# A minibinder for a Lunatimonas receiver domain

Let's begin with the surface our binder is to cover. It lies on a response regulator receiver domain from a Lunatimonas protein, where the two ends of the chain come together with parts of two helices and nearby loops, mixing hydrophobic and polar groups.

Here is the target: MKSTFSTLIVDDDKLALHYIMRRAKETLIPGDFHVAENGKEAIDKLEDLSDDTDQVLVLLDLNMPVMTGWDFLDLLTGKPYKEKTLVVIVTSSTSQIDKDRSKKYKEVIGYIEKPLATETLREVLYLFDNNLIVTKPD

And here is the starting binder, a helical protein of 74 residues: MATPEEYARRFLAALERGDYAEAERILREFMSTHTGEDLQRFMQENPELWQRVFVAMLRNRRFLRMFLEWFESQ

Backbone model:
Amino acid sequence: MKSTFSTLIVDDDKLALHYIMRRAKETLIPGDFHVAENGKEAIDKLEDLSDDTDQVLVLLDLNMPVMTGWDFLDLLTGKPYKEKTLVVIVTSSTSQIDKDRSKKYKEVIGYIEKPLATETLREVLYLFDNNLIVTKPD
Amino acid sequence: MATPEEYARRFLAALERGDYAEAERILREFMSTHTGEDLQRFMQENPELWQRVFVAMLRNRRFLRMFLEWFESQ
């Protein structure tokens, strides 16, 4: 089967979804872009995308009602499609506790404070290196 | 003269074999013989193959870094 790539943007703030979508499209990221306004919708969409998509990038807000970004990550951990999912957290939280917690999830490759800048997303993609960066201290 | 599509397929094949040195040579040869405009045309004309290359570079991020630095210099 051919490899495909999709991006899912998850945020309960519709204005944030719009801005994040625009900034993400300014990168070289291929494939289709999808949105979800809460964690429940996000899990449902990710499951559907995973059936048809080889690799999914999730741009994930942490602070959402009912199902937080952390709840989404915990659910993802139990799914077979986590192996094809990469997560970049895009959130207003500046908490070092949240940053440290995010490092415990293998699929999380970056943590970006809002607002999302195109350069920052590129830096996350640049600096993540499973073969080299894993051996360096934070 | 090799096309961007030919470079992409060779690059993917080298990575599948675990031949990272050859993958690097292929990527550097492409960057030395083609422009950002060539890449943009390739991406539009071969969206599925571009997706495969992008996914492969995500899993081997030193190539993604090399590629993006080259593209931004165009």

Every complex here is a model, and every binding outcome a prediction drawn from it, not a measurement. A script picks edits to the binder, and each variant is compared with its parent, the best design so far. The starting design has no reliable placement on the target, so we can't say what its residues touch.

## The binder's fourth and fifth helices

We start with Val55Ile + Phe71Val, which enlarges a hydrophobic side chain on helix 4 and shrinks one on helix 5. The pair likely leaves complex formation about unaffected. The placement stays uncertain, and we keep the parent.

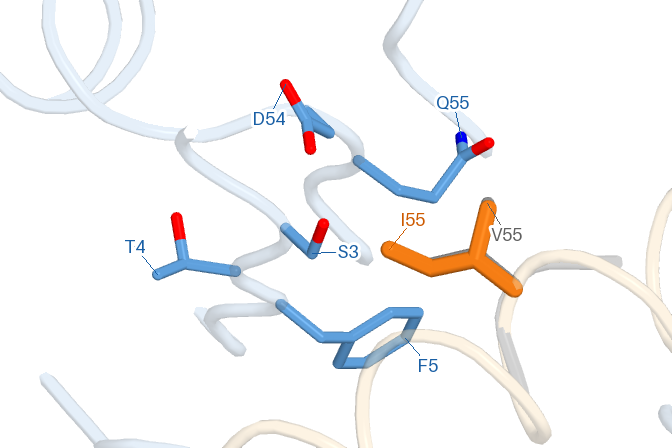
Val55Ile with target Ser3, Thr4 and Phe5; in all close-ups the old side chain is gray, the new one orange and the target's residues blue. Throughout, dashed lines are the polar contacts of just the one model drawn; some don't hold up in repeat predictions, and the text doesn't count them.

Next, Arg52His + Leu58Met + Arg61Trp replaces two arginines with rings and a branched leucine with flexible methionine. This set is predicted to underperform the parent. With no settled complex, we can't trace that to a contact.

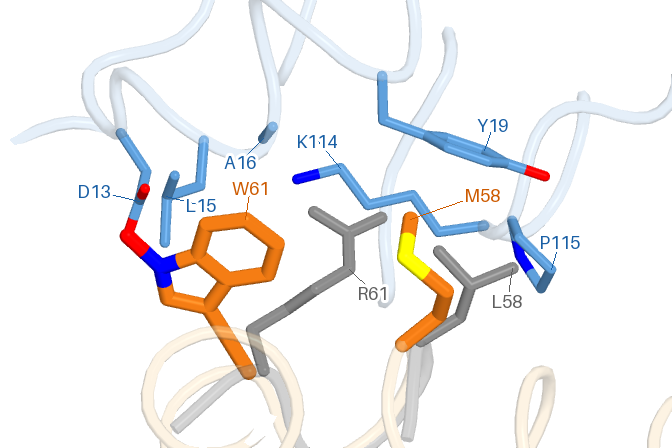
Arg61Trp and Leu58Met with target Leu15, Tyr19 and Lys114, the old binder laid onto the new pose.

Phe54Lys + Arg62Asn + Leu64Trp puts a charge in place of a ring on helix 4, and removes a charge and adds bulk on helix 5. This binder is expected to bind more weakly than the parent. Losing a hydrophobic ring may matter, but any of the edits could be responsible.

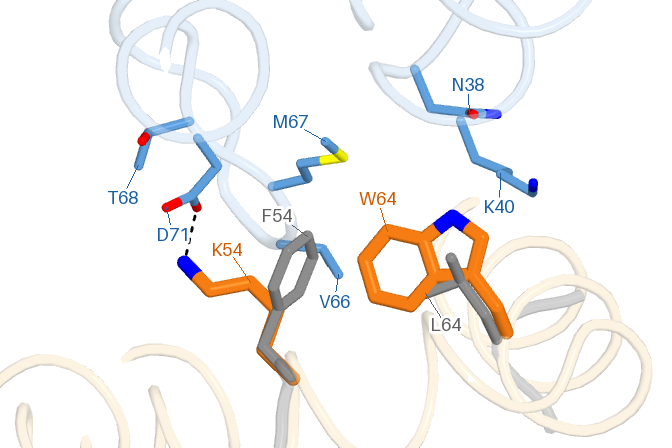
Phe54Lys and Leu64Trp with target Lys40, Val66 and Met67, the old binder laid onto the new pose.

Leu58Lys + Leu68Phe + Phe71Leu adds a charge to helix 4 and swaps leucine and phenylalanine on helix 5. In our computational screen, it is predicted to weaken binding. Lysine is costly to bury, though we have no dependable structure to show that happening.

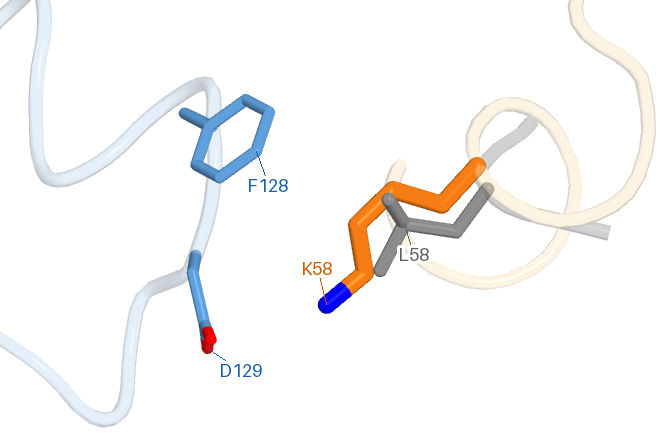
Leu58Lys with target Phe128 and Asp129, the old binder laid onto the new pose.

Arg52Ser + Arg61Trp revisits the two arginines, leaving Leu58 alone. In silico, affinity is about on par with the parent, which we keep. So Trp61 need not bring a loss, and the earlier one may owe more to His52 or Met58.

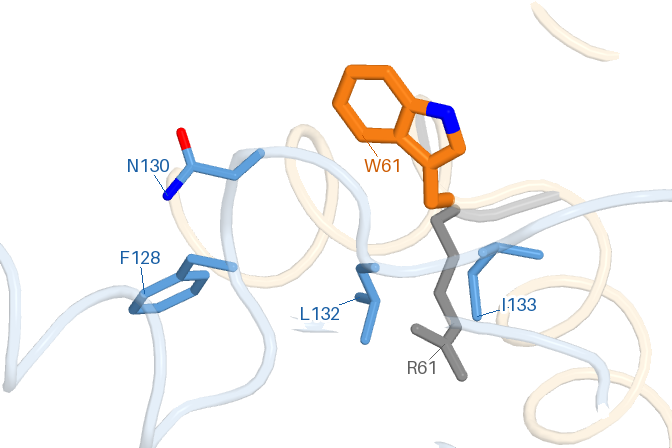
Arg61Trp with target Phe128, Asn130 and Ile133, the old binder laid onto the new pose.

Glu48Gln + Leu58Val neutralizes an acid and shortens a leucine, both on helix 4. This likely disfavors complex formation. Methionine, lysine and valine at 58 have now each accompanied a loss, hinting that leucine's size and shape suit the position.

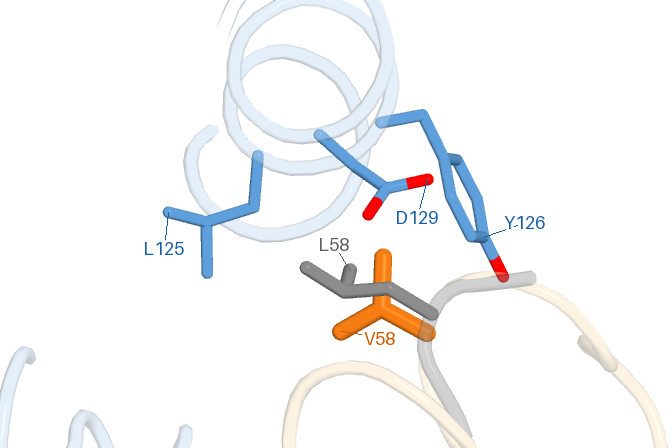
Leu58Val with target Leu125, Tyr126 and Asp129, the old binder laid onto the new pose.

## Around binder position 54

Phe54Ile + Arg59Val puts two beta-branched residues into helix 4. In the models, this set falls behind the parent. Such residues are less comfortable in helices, which is one possible reason.

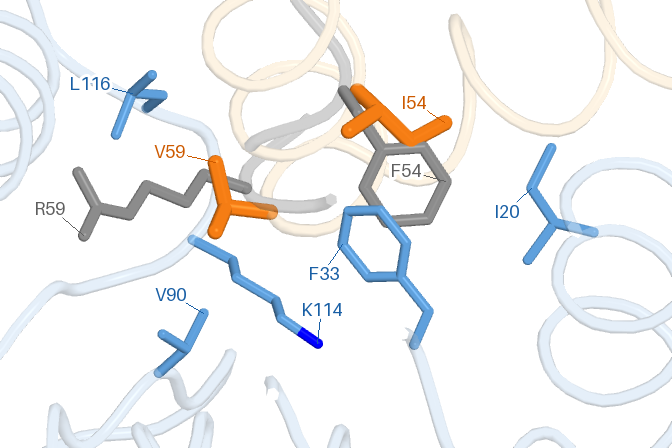
Phe54Ile and Arg59Val with target Ile20, Phe33 and Leu116, the old binder laid onto the new pose.

Phe54Leu + Glu69Asp tries a helix-friendly hydrophobe at 54 and shortens an acid on helix 5. The variant is computed to bind less strongly than the parent. Leucine may not replace the ring, or aspartate may unsettle its helix.

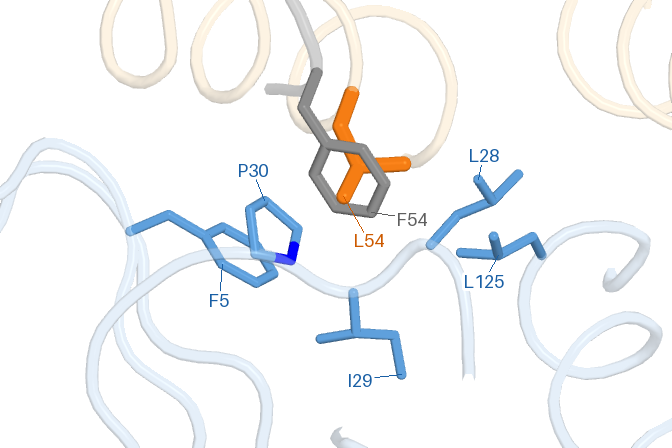
Phe54Leu with target Phe5, Leu28, Ile29 and Pro30.

Phe54Met + Arg65Tyr removes a ring from helix 4 and adds one to helix 5. Our screen predicts weaker binding. Methionine can adapt to many pockets, but it lacks phenylalanine's flat, rigid face, which may count here.

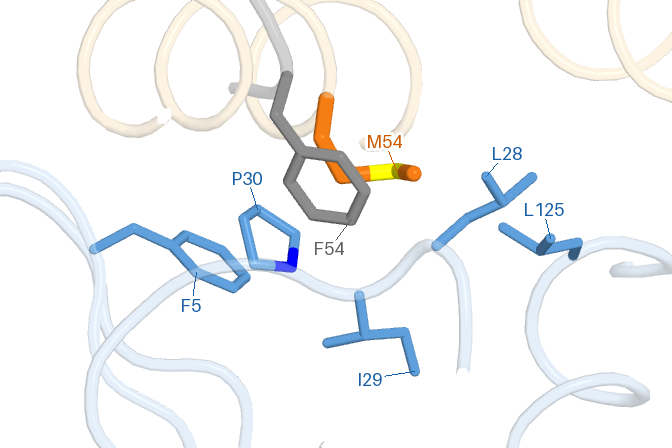
Phe54Met with target Phe5, Leu28, Ile29 and Pro30.

Glu48Trp + Val55Tyr adds two large aromatics to helix 4. Modelled affinity declines relative to the parent. The complex remains undefined, so we can't tell whether crowding is the cause.

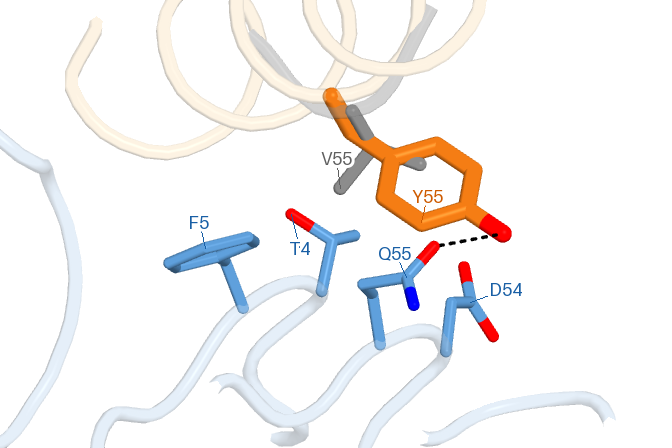
Val55Tyr with target Thr4, Phe5, Asp54 and Gln55.

Glu48Val + Leu68Ile + Glu69Ser removes two negative charges and shifts a side-chain branch at 68. It likely makes little difference to complex formation. There is still no firm docking, and the parent stays.

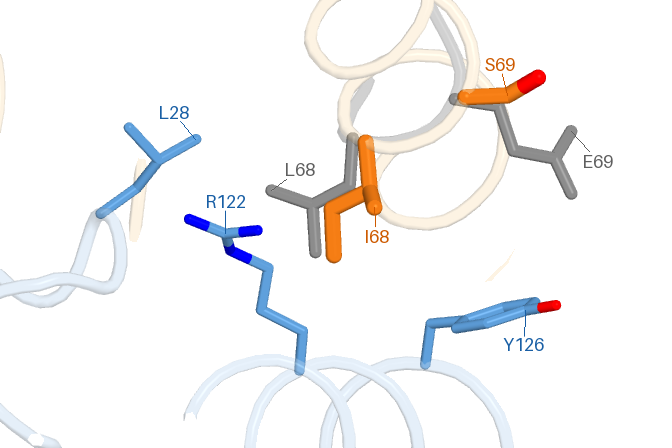
Leu68Ile and Glu69Ser with target Leu28, Arg122 and Tyr126.

Glu48Asn + Phe54Ala neutralizes the acid at 48 and cuts the ring back to a methyl group. The pair is predicted to underperform the parent. Every replacement of Phe54 has now come with a loss, suggesting that the ring is useful, although it was never edited alone.

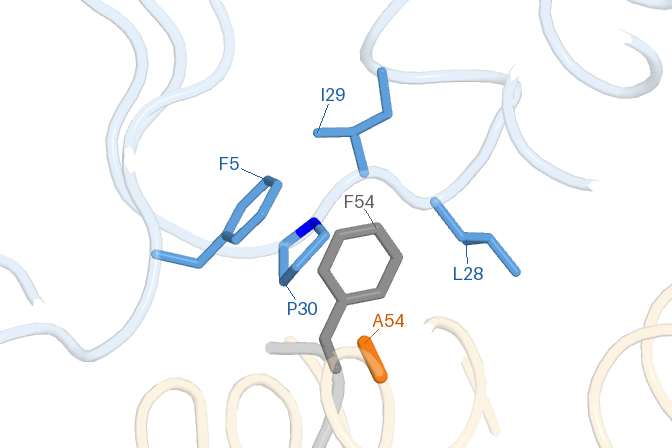
Phe54Ala with target Phe5, Leu28, Ile29 and Pro30.

## Along helix 5 and early in helix 4

Arg62Ser + Arg65Lys + Glu72Arg rearranges the charges of helix 5, reversing the one at 72. We expect this binder to bind more weakly than the parent. Charge repulsion is conceivable, but no trustworthy contacts support it.

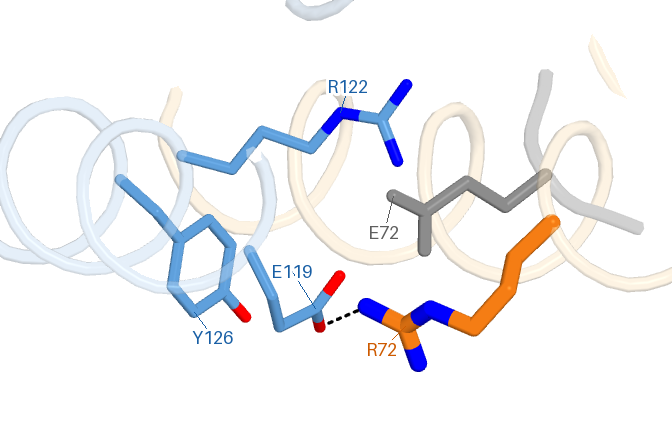
Glu72Arg with target Glu119, Arg122 and Tyr126.

Trp50Arg + Gln51Arg replaces a large ring and an amide with adjacent positive charges on helix 4. The screen predicts that this weakens binding. The lost hydrophobic surface or the added charge could account for it.

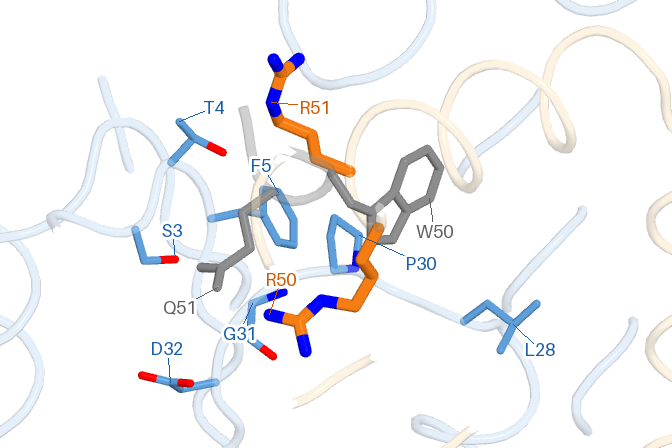
Gln51Arg and Trp50Arg with target Phe5, Leu28, Pro30 and Asp32.

Gln51Arg + Arg62Asp keeps the tryptophan and reverses a charge on helix 5. In silico, affinity drops below the parent's. Both variants with Arg51 lose ground, so a long, charged side chain may be unwelcome there, though neither isolates it.

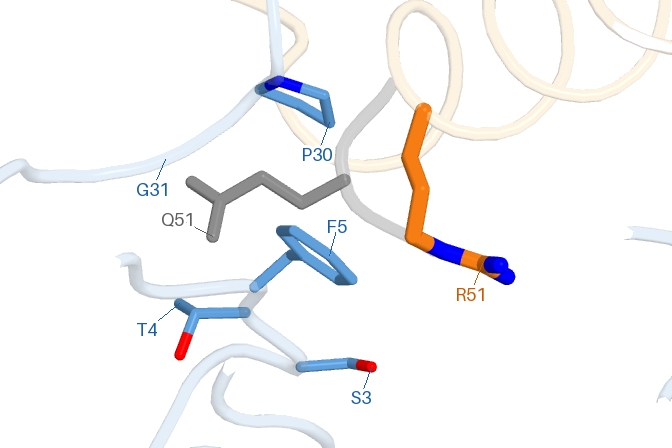
Gln51Arg with target Ser3, Thr4, Phe5 and Pro30.

## Helix 5 and its neighbours

Met43Arg + Leu68Phe adds a charge to helix 3 and a ring to helix 5, at positions with no assignable contacts in the parent. The pair likely favors complex formation by a large margin, and becomes the new parent.

Now we have a well-defined complex. Binder Arg43 lies against target Leu28, and binder Phe68 rests on target Arg122 and Tyr126. A ring suits those flat side chains, while arginine's hydrocarbon stem can cover a leucine. Neither edit gets sole credit: remember that Phe68 also appeared in a losing variant, with Lys58 and Leu71.

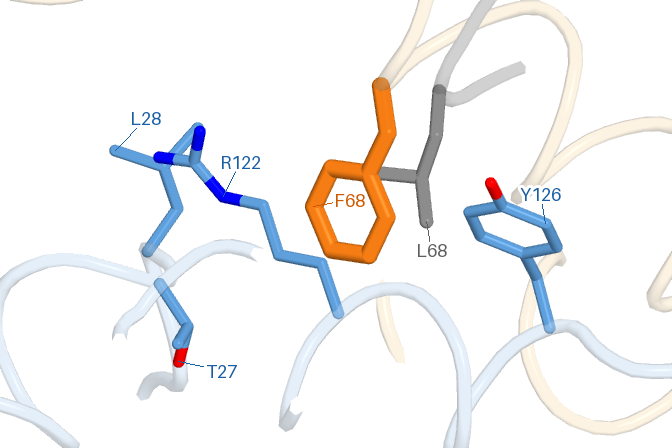
Leu68Phe with target Thr27, Leu28, Arg122 and Tyr126.

On this parent we try Gln51Thr + Phe71Tyr. Binder Gln51 hydrogen-bonds to target Ser3 and the backbone of Thr4 and Phe5, and touches Thr4, Phe5 and Pro30. Binder Phe71 sits on target Leu28. The set is predicted to outperform the parent, and we carry it forward.

Thr51 gives up those hydrogen bonds and touches just target Thr4 and Pro30, while Tyr71 stays on target Leu28. Binder Trp50 and Phe54 now reach that leucine too, and binder Leu58 gains a backbone hydrogen bond with target Asn130. Binder Phe54, Val55 and Leu58 all leave target Phe5. Perhaps the shorter residue lets helix 4 settle differently, although the tyrosine could also contribute.

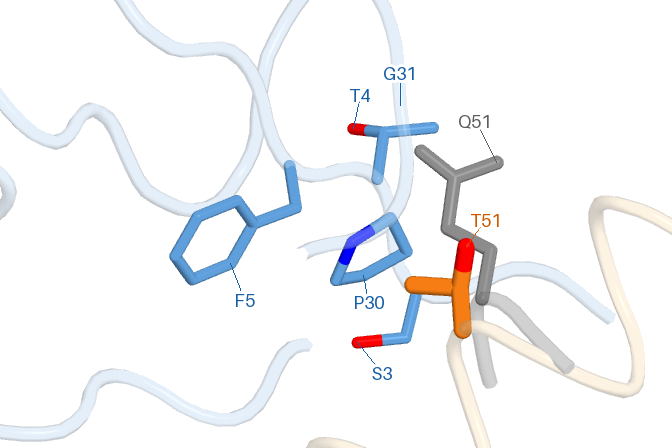
Gln51Thr with target Ser3, Thr4, Phe5 and Pro30.

Now consider Thr51Asn + Arg52Tyr. The threonine contacts target Thr4 and Pro30, while the arginine only grazes target Asp138. This binder is computed to bind more weakly than the parent, so we set it aside.

Asn51 adds packing and a backbone hydrogen bond with target Phe5, and Tyr52 lies on target Ser3 and Thr4. Binder Leu39, Phe54 and Val55 gain contacts too, but binder Leu58 loses target Leu125, Ile133 and its hydrogen bond with Asn130. Gains at one end of helix 4 may cost the other end. Either way, an extra hydrogen bond doesn't guarantee a better prediction.

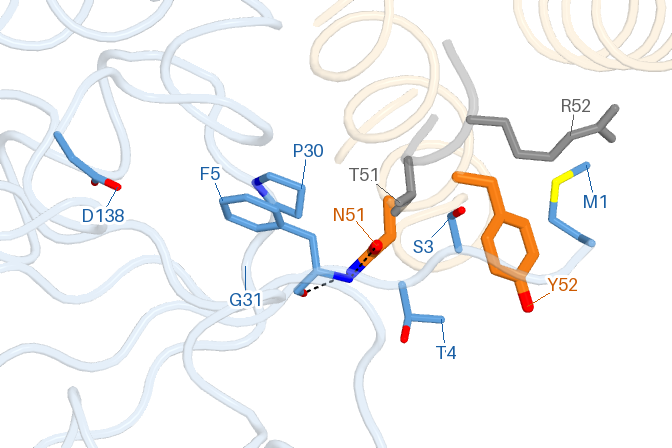
Thr51Asn and Arg52Tyr with target Ser3, Thr4, Phe5 and Asp138.

Next comes Asn60Gln + Arg65Lys + Phe67Val. Binder Asn60, in a loop, has no lasting partner; Arg65 leans on target Tyr126, and Phe67 on target Leu28. Our screen predicts stronger binding, and the edits are kept.

Gln60 remains free, Lys65 keeps target Tyr126, and Val67 makes no consistent contact. Binder Phe54 and Leu58 return to target Phe5, and binder Val55 meets target Ser3. Meanwhile Phe54 leaves target Leu28, and Leu58 loses target Leu125 and the bond with Asn130. Removing a ring might let the helices reseat, but the contacts don't clearly explain the gain.

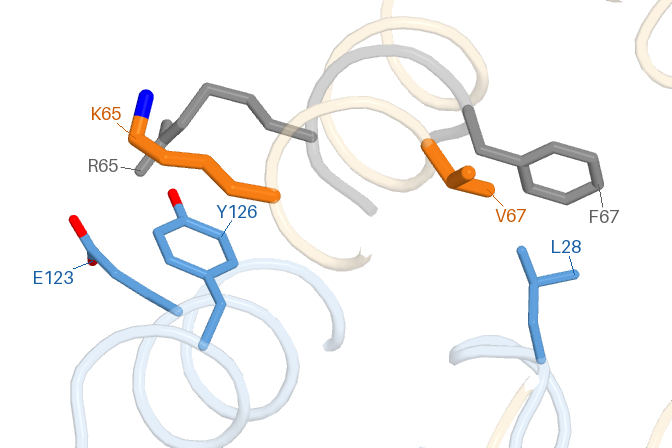
Arg65Lys and Phe67Val with target Leu28, Glu123 and Tyr126.

## The whole interface

That variant is the best overall, with a confidently modelled interface and far better predicted binding than the start. It carries Met43Arg + Gln51Thr + Asn60Gln + Arg65Lys + Phe67Val + Leu68Phe + Phe71Tyr.

Its sequence is: MATPEEYARRFLAALERGDYAEAERILREFMSTHTGEDLQRFRQENPELWTRVFVAMLRQRRFLKMVFEWYESQ

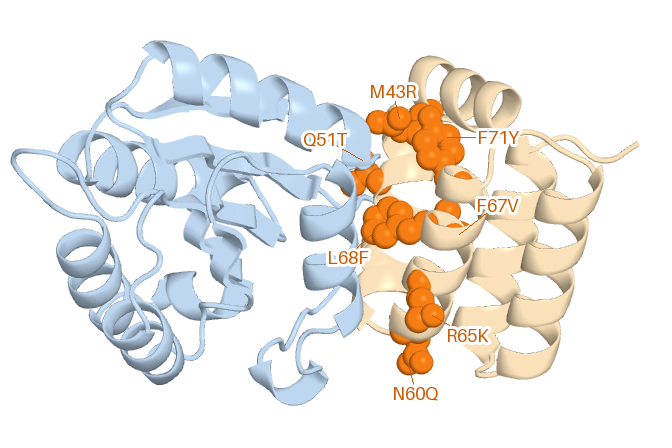
The whole final complex, with the target pale blue, the binder pale orange and side chains that differ from the start as orange spheres.

So what does this target want? The predictions favor hydrophobic cover from binder helix 4: a phenylalanine at 54 on target Phe5, Ile29 and Pro30, with Val55 and Leu58 also on target Phe5. They favor a compact threonine at 51, beside Trp50, which touches target Pro30 and hydrogen-bonds to the backbone of target Leu28.

On helix 5, they favor aromatic rings at 68 and 71, both against target Leu28 and Arg122, with binder Arg43 also covering that leucine. Binder Phe68 and Leu64 pack against target Leu125 and Tyr126, and binder Lys65 joins them on the tyrosine. Position 67 needs no ring. Polar side chains complete the modelled interface: binder Glu72 forms a salt bridge with target Arg122, binder Arg61 hydrogen-bonds to target Asn130 and the Phe128 backbone, and binder Arg52 to the backbone of target Met1.

The predictions lean against replacing binder Phe54 or Leu58, putting arginine at 50 or 51, pairing Asn51 with Tyr52, and reversing the charge at 72. Since edits always came in groups, and most were tried without a reliable complex, each of these preferences remains an inference.